# An antibody interface on nucleoside diphosphate kinase

The target is a nucleoside diphosphate kinase from the Cyanobacteriota/Melainabacteria group: MPEKTFFLIKPDGVARRLEEEIFDRVEKGGLKIVLRKKTVLTLEQAGNLYKPHFGKEFYPGLIEFITSGPVIACVVEGEQAVYYLRNLMGDTDPLKAKPGTIRGDLREDEVINNHGSIKNLVHGSDSPDSAEREIAIFFKEINL

The starting binder is an antibody Fv: VH: QITLKESGPTLVKPTQTLTLTCTVSGFTRSYYWYHWIRQPPGKALEWLGVIYRLDIKHYNAAFMSRLTITKDNSKNQVVLTMNNMDPVDTATYYCARDGGSDGALAYWGQGTLVTVSS VL: DIQMTQSPSSLSASVGDRVTITCKASQDIMGFVAWYQQKPGKAPKLLIYDASERFTGVPDRFSGSGYGTDFTFTISSLQPEDIATYFCQQTWDLPLTFGQGTKLEIK

Predicted structure:
């Protein structure tokens, strides 16, 4: 069975209408987008997504940013999808992200949003355990 | 830049199977979702189903027992098959593509009227 | 299934009038509503998506608003070419569902 991971296009990516470009890059990277849902995160969903960062100085800014507008929540599937999706995304700091990555190629000139958080377009699960947990936040109610 | 065109029979007898073909030309990607929608004369639009990738489909439960949507990648075609047609199925049938990320239907074919009668 | 209840079913207005059409969803759908214009014998055209965003090439006189269950579509100054039927559609969940339509005529 191919590995599944959670993928999210953040409010900056949606506001800039980068969804098609981002999906094209994911598919060209050999991965499949098997579920998607456009939504606005509730405070509960945002808190559950960023639970590992609770208590850190930047946490309130993350919550404000991720709830500030529409996002696209996705399940992505493929061989080593957790690893390869993060490789396609590039460095968390878009100024350090390599050419050819989503963040490296599509970054804005100003990479800090009005909430003091990095505008880095996308989120991808950092481990298989995180992928399972994060998928369940958004897709637990939907049969595959 | 993108064009969708529905083709197939315009007259079908009751109990027969309808097959309609949506030919897609211009820009396309594997992540685009293609929908079938119909409109009975003078009535509201009815969503029939969607296909993206060959093995991922969703059908309206009201039609799913007699509805099949398939994709022919060699011809850039999306095919609707509807069994056991009845006069109440008389409608204009449309294929459409969403904007790539949601269910807002940005691109429509011209539609084809299918009449079901003896 | 999410029901979309649209009103009025028909409307007659003069050129230059402000026209308002409403749509109510049977459950909370946030801002995930689209609005279409359909002329006789033609396919629908997308005007508004995400409740308030104009699709490419749509004139400024067309606008939308709302969040949750209650949505409004407005033509700020009616033009003769705006004679059509207008539909709302929810984009929140499958099956996609549409309002019954509002037939707009110029008097």
């Amino acid at each position: 069975m191919p590995e599944k991971t959670f993928f999210l296009i953040k409010p900056d990516g949606v506001a800039r209408r980068l969804e098609e470009e981002i999906f094209d890059r994911v598919e060209k990277g050999g991965l499949k987008i098997v579920l998607r849902k456009k939504t606005v995160l509730t405070l509960e969903q945002a808190g559950n997504l960023y639970k590992p960062h609770f208590g850190k100085e930047f946490y309130p800014g993350l919550i404000e940013f991720i709830t500030s507008g529409p996002v696209i929540a996705c399940v992505v599937e493929g061989e080593q999808a957790v690893y390869y999706l993060r490789n396609l995304m590039g460095d968390t700091d878009p100024l350090k992200a390599k050419p050819g990555t989503i963040r490296g190629d599509l970054r804005e000139d100003e990479v800090i949003n009005n909430h003091g958080s990095i505008k880095n377009l996308v989120h991808g699960s950092d481990s298989p355990d995180s992928a399972e947990r994060e998928i369940a936040i958004f897709f637990k109610e939907i049969n595959l | 830049q993108i064009t969708l065109k529905e083709s197939g029979p315009t007259l079908v007898k009751p109990t027969q199977t309808l097959t309609l073909t949506c030919t897609v030309s211009g820009f396309t990607r594997s992540y685009y979702w293609y929908h079938w929608i119909r409109q009975p004369p003078g009535k509201a639009l009815e969503w029939l189903g969607v296909i993206y990738r060959l093995d991922i489909k969703h059908y309206n439960a009201a039609f799913m027992s007699r509805l099949t949507i398939t994709k022919d990648n060699s011809k850039n075609q999306v095919v609707l098959t509807m069994n056991n047609m009845d006069p109440v199925d008389t409608a204009t049938y449309y294929c459409a593509r969403d904007g790539g990320s949601d269910g807002a239907l940005a691109y429509w074919g011209q539609g084809t009227l299918v009449t079901v009668s003896s | 299934d999410i029901q979309m209840t649209q009103s009025p079913s028909s409307l007659s207005a003069s050129v230059g009038d402000r026209v308002t059409i409403t749509c109510k969803a049977s459950q909370d759908i946030m801002g995930f509503v689209a609005w279409y214009q359909q002329k006789p014998g033609k396919a629908p055209k997308l005007l508004i998506y995400d409740a308030s965003e104009r699709f490419t090439g749509v004139p400024d006189r067309f606008s939308g608003s709302g969040y949750g269950t209650d949505f409004t579509f407005t033509i700020s100054s009616l033009q003769p070419e705006d004679i059509a039927t207008y539909f709302c559609q929810q984009t929140w969940d499958l099956p996609l569902t549409f309002g019954q339509g509002t037939k707009l005529e110029i008097k």

The site on the target combines an acidic helix (Glu19, Glu20, Asp24, Glu27) with a stretch of strand where Lys32, Arg36 and Lys38 mix with hydrophobic Ile33, Val34 and Leu35. Nearby loops contribute Arg17 and Val40.

All structures and binding effects here come from computation rather than measurement. Numbering runs sequentially along each chain, without an antibody scheme. Each trial modifies the baseline, meaning the best design so far.

## Heavy-chain arginines and the acidic helix

Trial 1 makes the replacement heavy-chain Arg53→Tyr in CDR-H2. The arginine forms a salt bridge with target Glu27 while lying against the similarly charged Lys32. All told, the variant is predicted to bind far more weakly. No reliable bound structure emerges, but losing the salt bridge may be costly when nothing else in the loop changes.

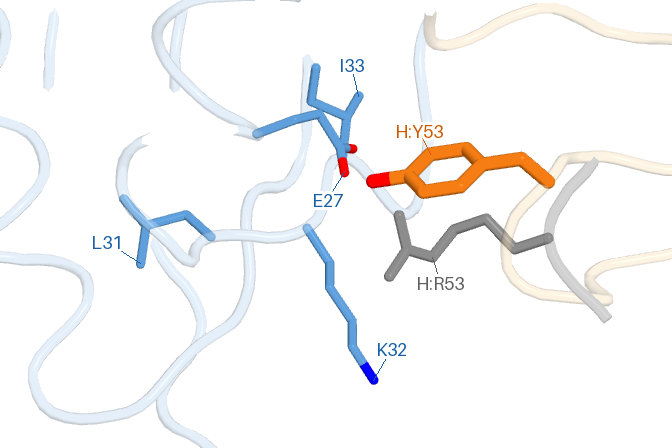
Heavy-chain Arg53→Tyr is overlaid on the baseline pose near target Glu27 and Lys32, with the old side chain gray, the new one orange and target residues blue. Each close-up shows one of several predicted models, with close polar atoms joined by dashes; only those that persist from model to model count as bonds in the text.

Trial 2 tests heavy-chain Arg29→Tyr in CDR-H1, where the arginine pairs with target Asp24 and sits near Lys28. Judged against the baseline, the modelled hold is far looser. The variant cannot be placed with confidence. A likely cause is that neutral tyrosine cannot complement the helix's negative charge.

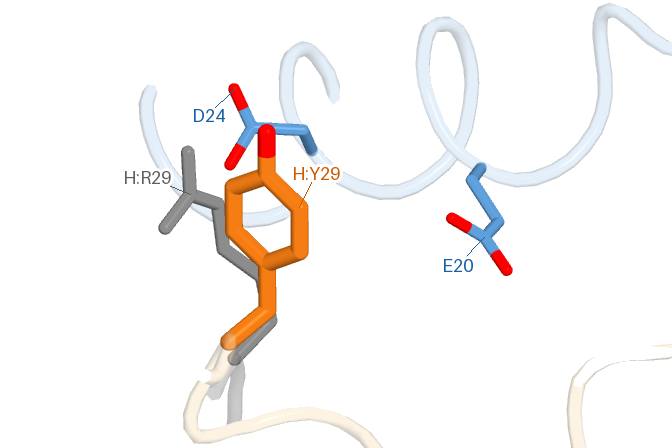
Heavy-chain Arg29→Tyr is overlaid on the baseline pose beside target Glu20 and Asp24.

## The loops along the strand

Trial 3 is light-chain Trp92→Leu in CDR-L3. The tryptophan rests against target Lys37 and Thr39, and its backbone hydrogen-bonds to Lys37. After this replacement, predicted affinity is much higher, and the variant becomes the baseline.

The leucine only grazes target Lys38, but hydrogen bonds appear elsewhere, from heavy-chain Tyr31 to target Asp24 and from heavy-chain Arg53 to the backbone of target Ile33. Removing the bulky ring may let the whole antibody settle better.

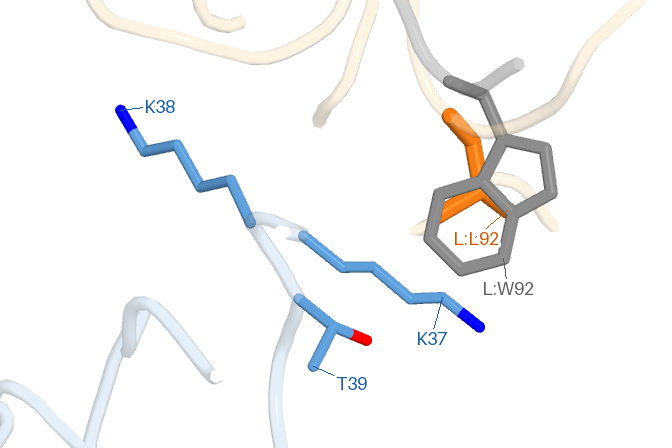
Light-chain Trp92→Leu is shown with target Lys37, Lys38 and Thr39.

Trial 4 combines heavy-chain Arg53→Tyr and Leu54→Gly with light-chain Met30→Tyr in CDR-L1. The arginine contacts target Glu27, Lys32 and Ile33, the leucine has no consistent partner, and the methionine touches target Val40. All told, this variant is predicted to bind more strongly, and all three replacements carry forward.

Heavy-chain Tyr53 lies against target Lys32 and Val34, while light-chain Tyr30 keeps the Val40 contact. Heavy-chain Ser30 gains hydrogen bonds to target Glu27 and Ile33, although heavy-chain Tyr31 and Tyr32 lose theirs to target Glu20. Glycine's flexibility might accommodate the tyrosine that fares poorly alone, but the trial cannot apportion credit.

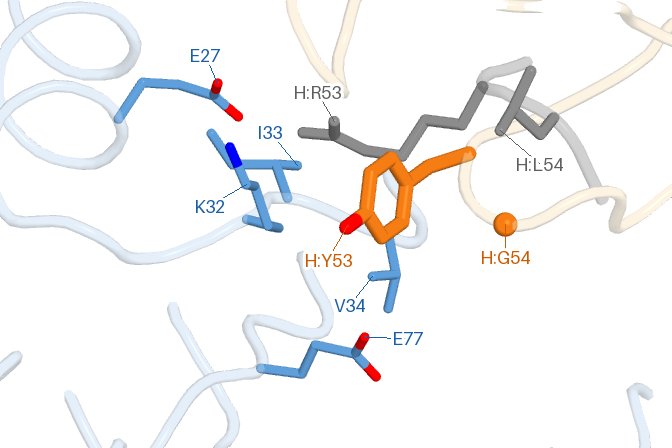
Heavy-chain Arg53→Tyr and Leu54→Gly are shown near target Glu27, Lys32, Ile33 and Val34.

Trial 5 makes heavy-chain Trp33→Ala, removing a CDR-H1 ring that presses against target Leu35 and Arg36. Judged against the baseline, the predicted hold is firmer, so the alanine stays. It scarcely reaches target Arg36, while heavy-chain Ile56 gains contact with target Val34. Less bulk here may let CDR-H2 approach the strand.

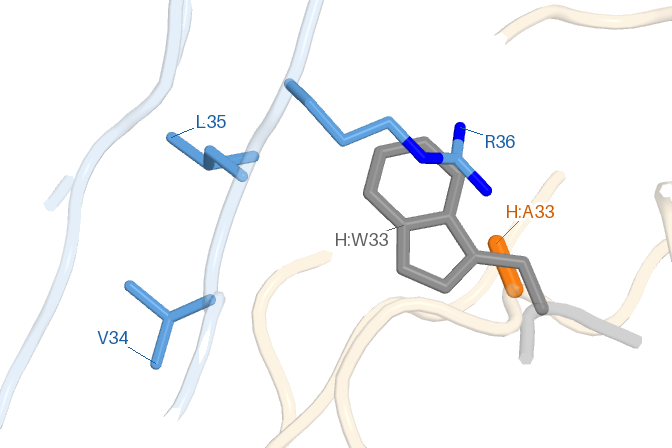
Heavy-chain Trp33→Ala is shown with target Val34, Leu35 and Arg36.

Trial 6 tests heavy-chain Ser30→Lys. This CDR-H1 serine nestles against target Lys32 and Ile33, hydrogen-bonding to Glu27 and the Ile33 backbone. After the replacement, computed affinity is much lower, and the binding geometry is uncertain. Lysine is probably too long to reproduce those bonds, and target Lys32 may repel it.

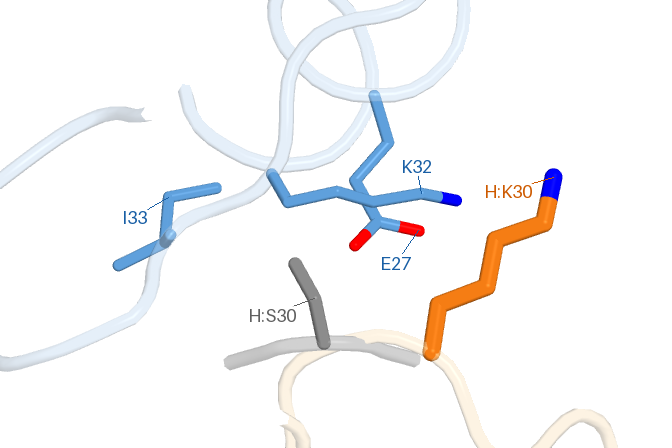
Heavy-chain Ser30→Lys is overlaid on the baseline pose near target Glu27, Lys32 and Ile33.

## CDR-H3 and its neighbors

Trial 7 is heavy-chain Ser101→Arg, at a CDR-H3 position touching target Glu19. All told, the variant is expected to bind about as strongly, and the baseline stands. The arginine forms a salt bridge with Glu19 but also approaches target Arg17 and Lys38, so attraction and repulsion may cancel.

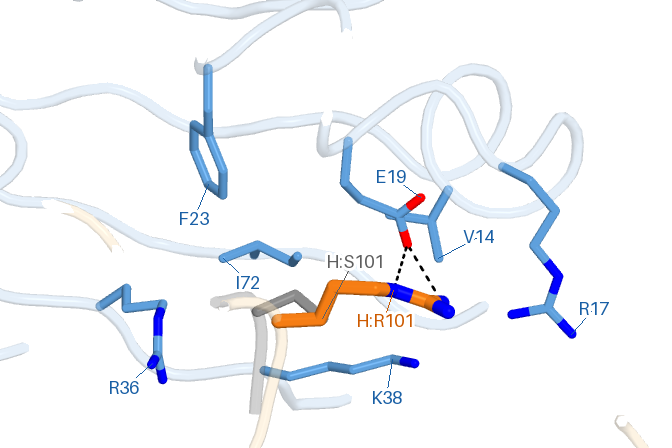
Heavy-chain Ser101→Arg is shown among target residues including Arg17, Glu19 and Lys38.

Trial 8 joins heavy-chain Ser101→His with light-chain Phe32→Gln and Leu92→Trp. On the target, the serine touches Glu19, the leucine now touches Thr39, and the CDR-L1 phenylalanine covers Lys38, Thr39, Val40 and Pro70. Judged against the baseline, the modelled hold is far looser, with no dependable structure to inspect. Losing the phenylalanine's broad contact could hurt, as could restoring the tryptophan, consistent with trial 3.

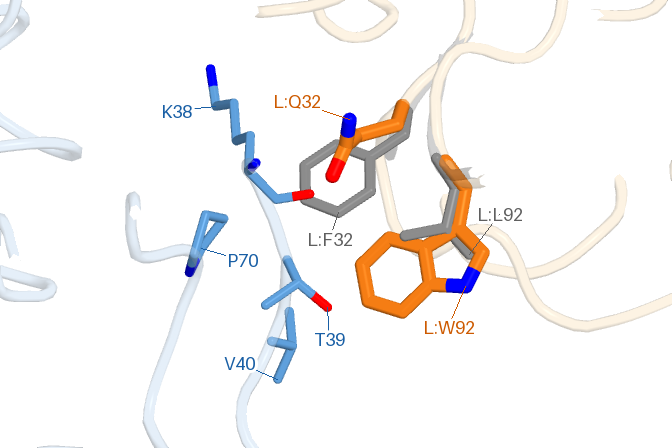
Light-chain Phe32→Gln and Leu92→Trp are overlaid on the baseline pose by target Lys38, Thr39, Val40 and Pro70.

Trial 9 makes heavy-chain Tyr52→His and Ile56→Leu in CDR-H2, plus Asp102→Thr in CDR-H3. The tyrosine meets target Leu35, the isoleucine meets Val34 and Leu35, and the aspartate meets Lys38. After these replacements, predicted affinity is lower. The histidine and leucine keep the same partners, whereas the threonine leaves target Lys38 and only brushes Arg36. Removing a negative charge beside the lysine may matter, though altered packing could too.

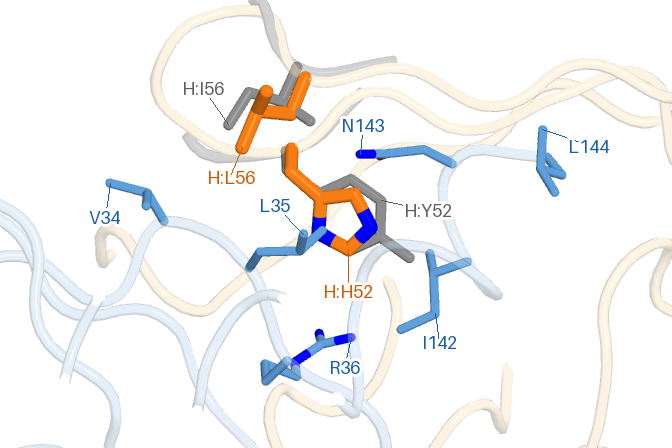
Heavy-chain Ile56→Leu and Tyr52→His are shown near target Val34, Leu35 and Arg36.

Trial 10 combines heavy-chain Asp98→Tyr and Gly100→Asp with light-chain Asp50→Gln in CDR-L2. Both heavy-chain residues hold target Arg36, the aspartate by a salt bridge and the glycine by a backbone hydrogen bond. The light-chain aspartate bridges target Arg17 and Lys38. All told, the variant is predicted to bind far more weakly. Its placement is unresolved, but removing the existing partners of these positive charges is a plausible cause.

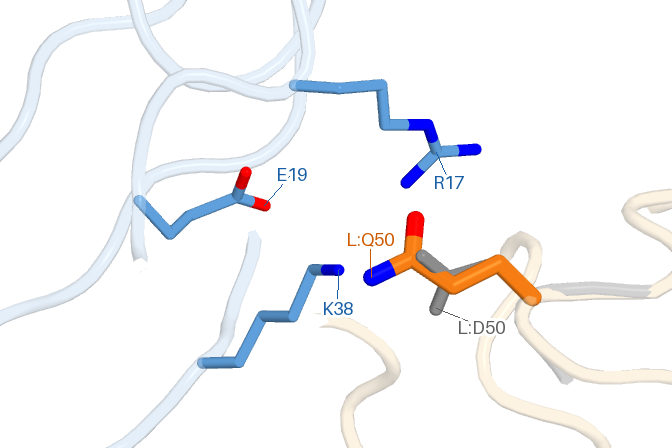
Light-chain Asp50→Gln is overlaid on the baseline pose near target Arg17, Glu19 and Lys38.

Trial 11 tests heavy-chain Asp98→Tyr alone, replacing the salt-bridge partner of target Arg36. Judged against the baseline, the computed hold is far looser, with no trustworthy pose. This replacement is therefore enough for a large loss, perhaps through missing charge or added bulk.

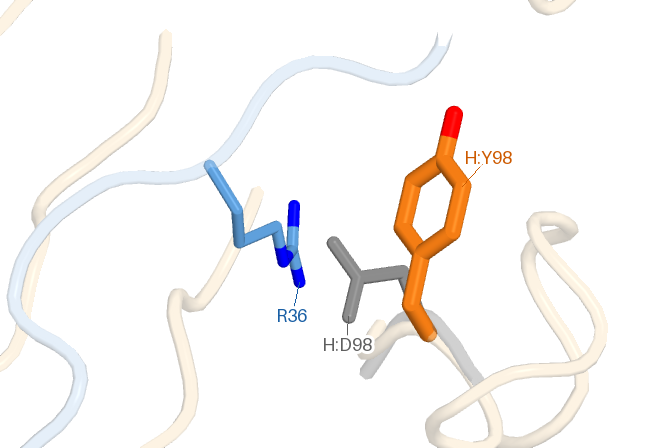
Heavy-chain Asp98→Tyr is overlaid on the baseline pose beside target Arg36.

Trial 12 makes heavy-chain Asp98→Asn, offering target Arg36 a neutral partner of nearly the same shape. After this replacement, predicted affinity is much lower, and the pose is again uncertain. Since asparagine adds little bulk, the negative charge appears to be what matters.

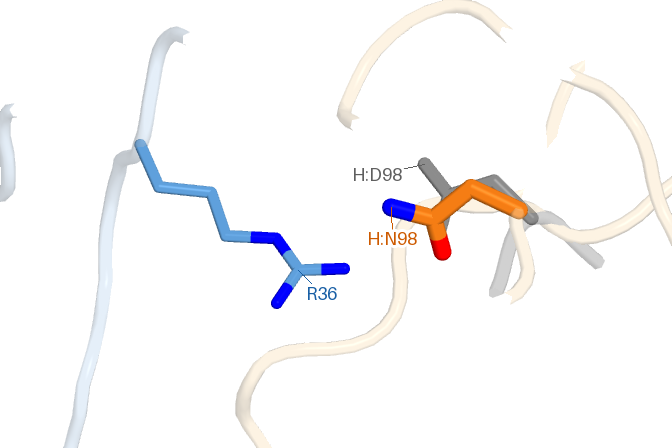
Heavy-chain Asp98→Asn is shown with target Arg36.

## Around the target's loops

Trial 13 combines heavy-chain Tyr32→Asp with light-chain Glu53→Tyr and Leu92→His. The original tyrosine skims target Glu20 and Arg36, the CDR-L2 glutamate forms a salt bridge with Arg17, and the leucine touches Thr39. All told, the variant is expected to bind more weakly.

The new tyrosine touches target Arg17 without pairing with its charge, while the aspartate and histidine only graze Arg36 and Lys38, respectively. Heavy-chain Arg29 also loses its salt bridge to target Asp24. The missing charge pairs may explain the decline, but no single replacement can be blamed.

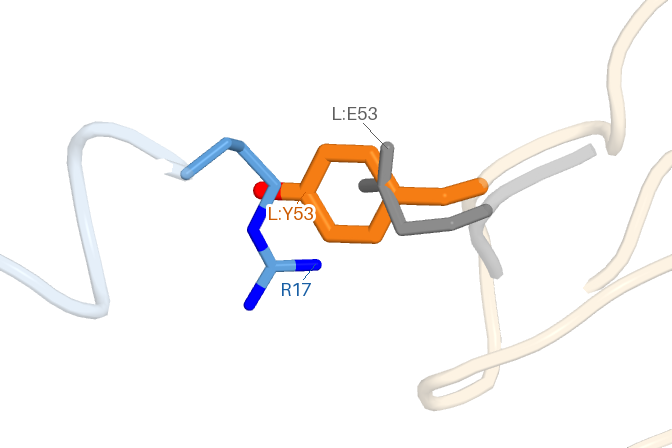
Light-chain Glu53→Tyr is shown with target Arg17.

Trial 14 tests light-chain Tyr30→Arg, where the ring rests on target Val40. Judged against the baseline, the predicted hold is looser. Arginine still reaches the valine, but a charged side chain probably suits that nonpolar surface less well.

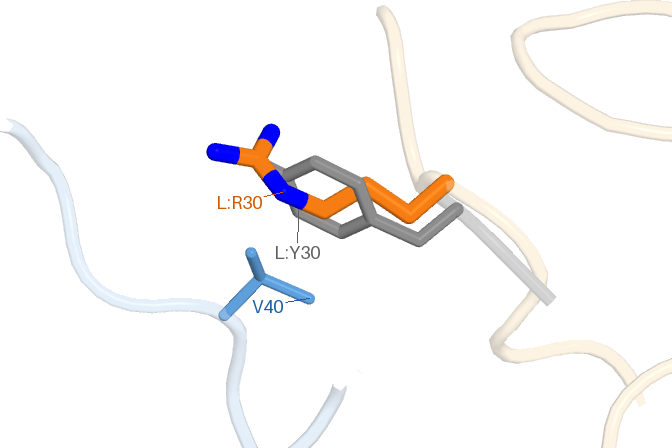
Light-chain Tyr30→Arg is shown with target Val40.

## The whole interface

The best design comes from trial 5 and is predicted to bind far more strongly than the start. It carries heavy-chain Trp33→Ala, Arg53→Tyr and Leu54→Gly, with light-chain Met30→Tyr and Trp92→Leu.

Its sequence is: VH: QITLKESGPTLVKPTQTLTLTCTVSGFTRSYYAYHWIRQPPGKALEWLGVIYYGDIKHYNAAFMSRLTITKDNSKNQVVLTMNNMDPVDTATYYCARDGGSDGALAYWGQGTLVTVSS VL: DIQMTQSPSSLSASVGDRVTITCKASQDIYGFVAWYQQKPGKAPKLLIYDASERFTGVPDRFSGSGYGTDFTFTISSLQPEDIATYFCQQTLDLPLTFGQGTKLEIK

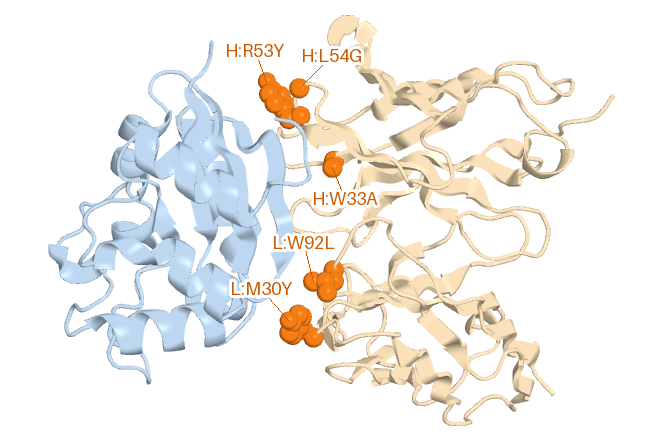
The final complex shows the target in pale blue and the binder in pale orange, with side chains that differ from the start as orange spheres.

The predictions favor matched charges: heavy-chain Asp98 against target Arg36, and heavy-chain Arg29 against target Asp24. Acidic residues at light-chain 50 and 53 and heavy-chain 102 also seem useful around target Arg17 and Lys38, though that evidence comes from combined replacements.

They also favor a small hydrogen-bonding residue at heavy-chain 30. Aromatic or hydrophobic side chains cover target Val34 and Leu35 from heavy-chain 52, 53 and 56, and target Val40 from light-chain 30 and 32. They disfavor tryptophan at heavy-chain 33 or light-chain 92, long positive side chains at position 30 of either antibody chain, and even a close neutral substitute for heavy-chain Asp98.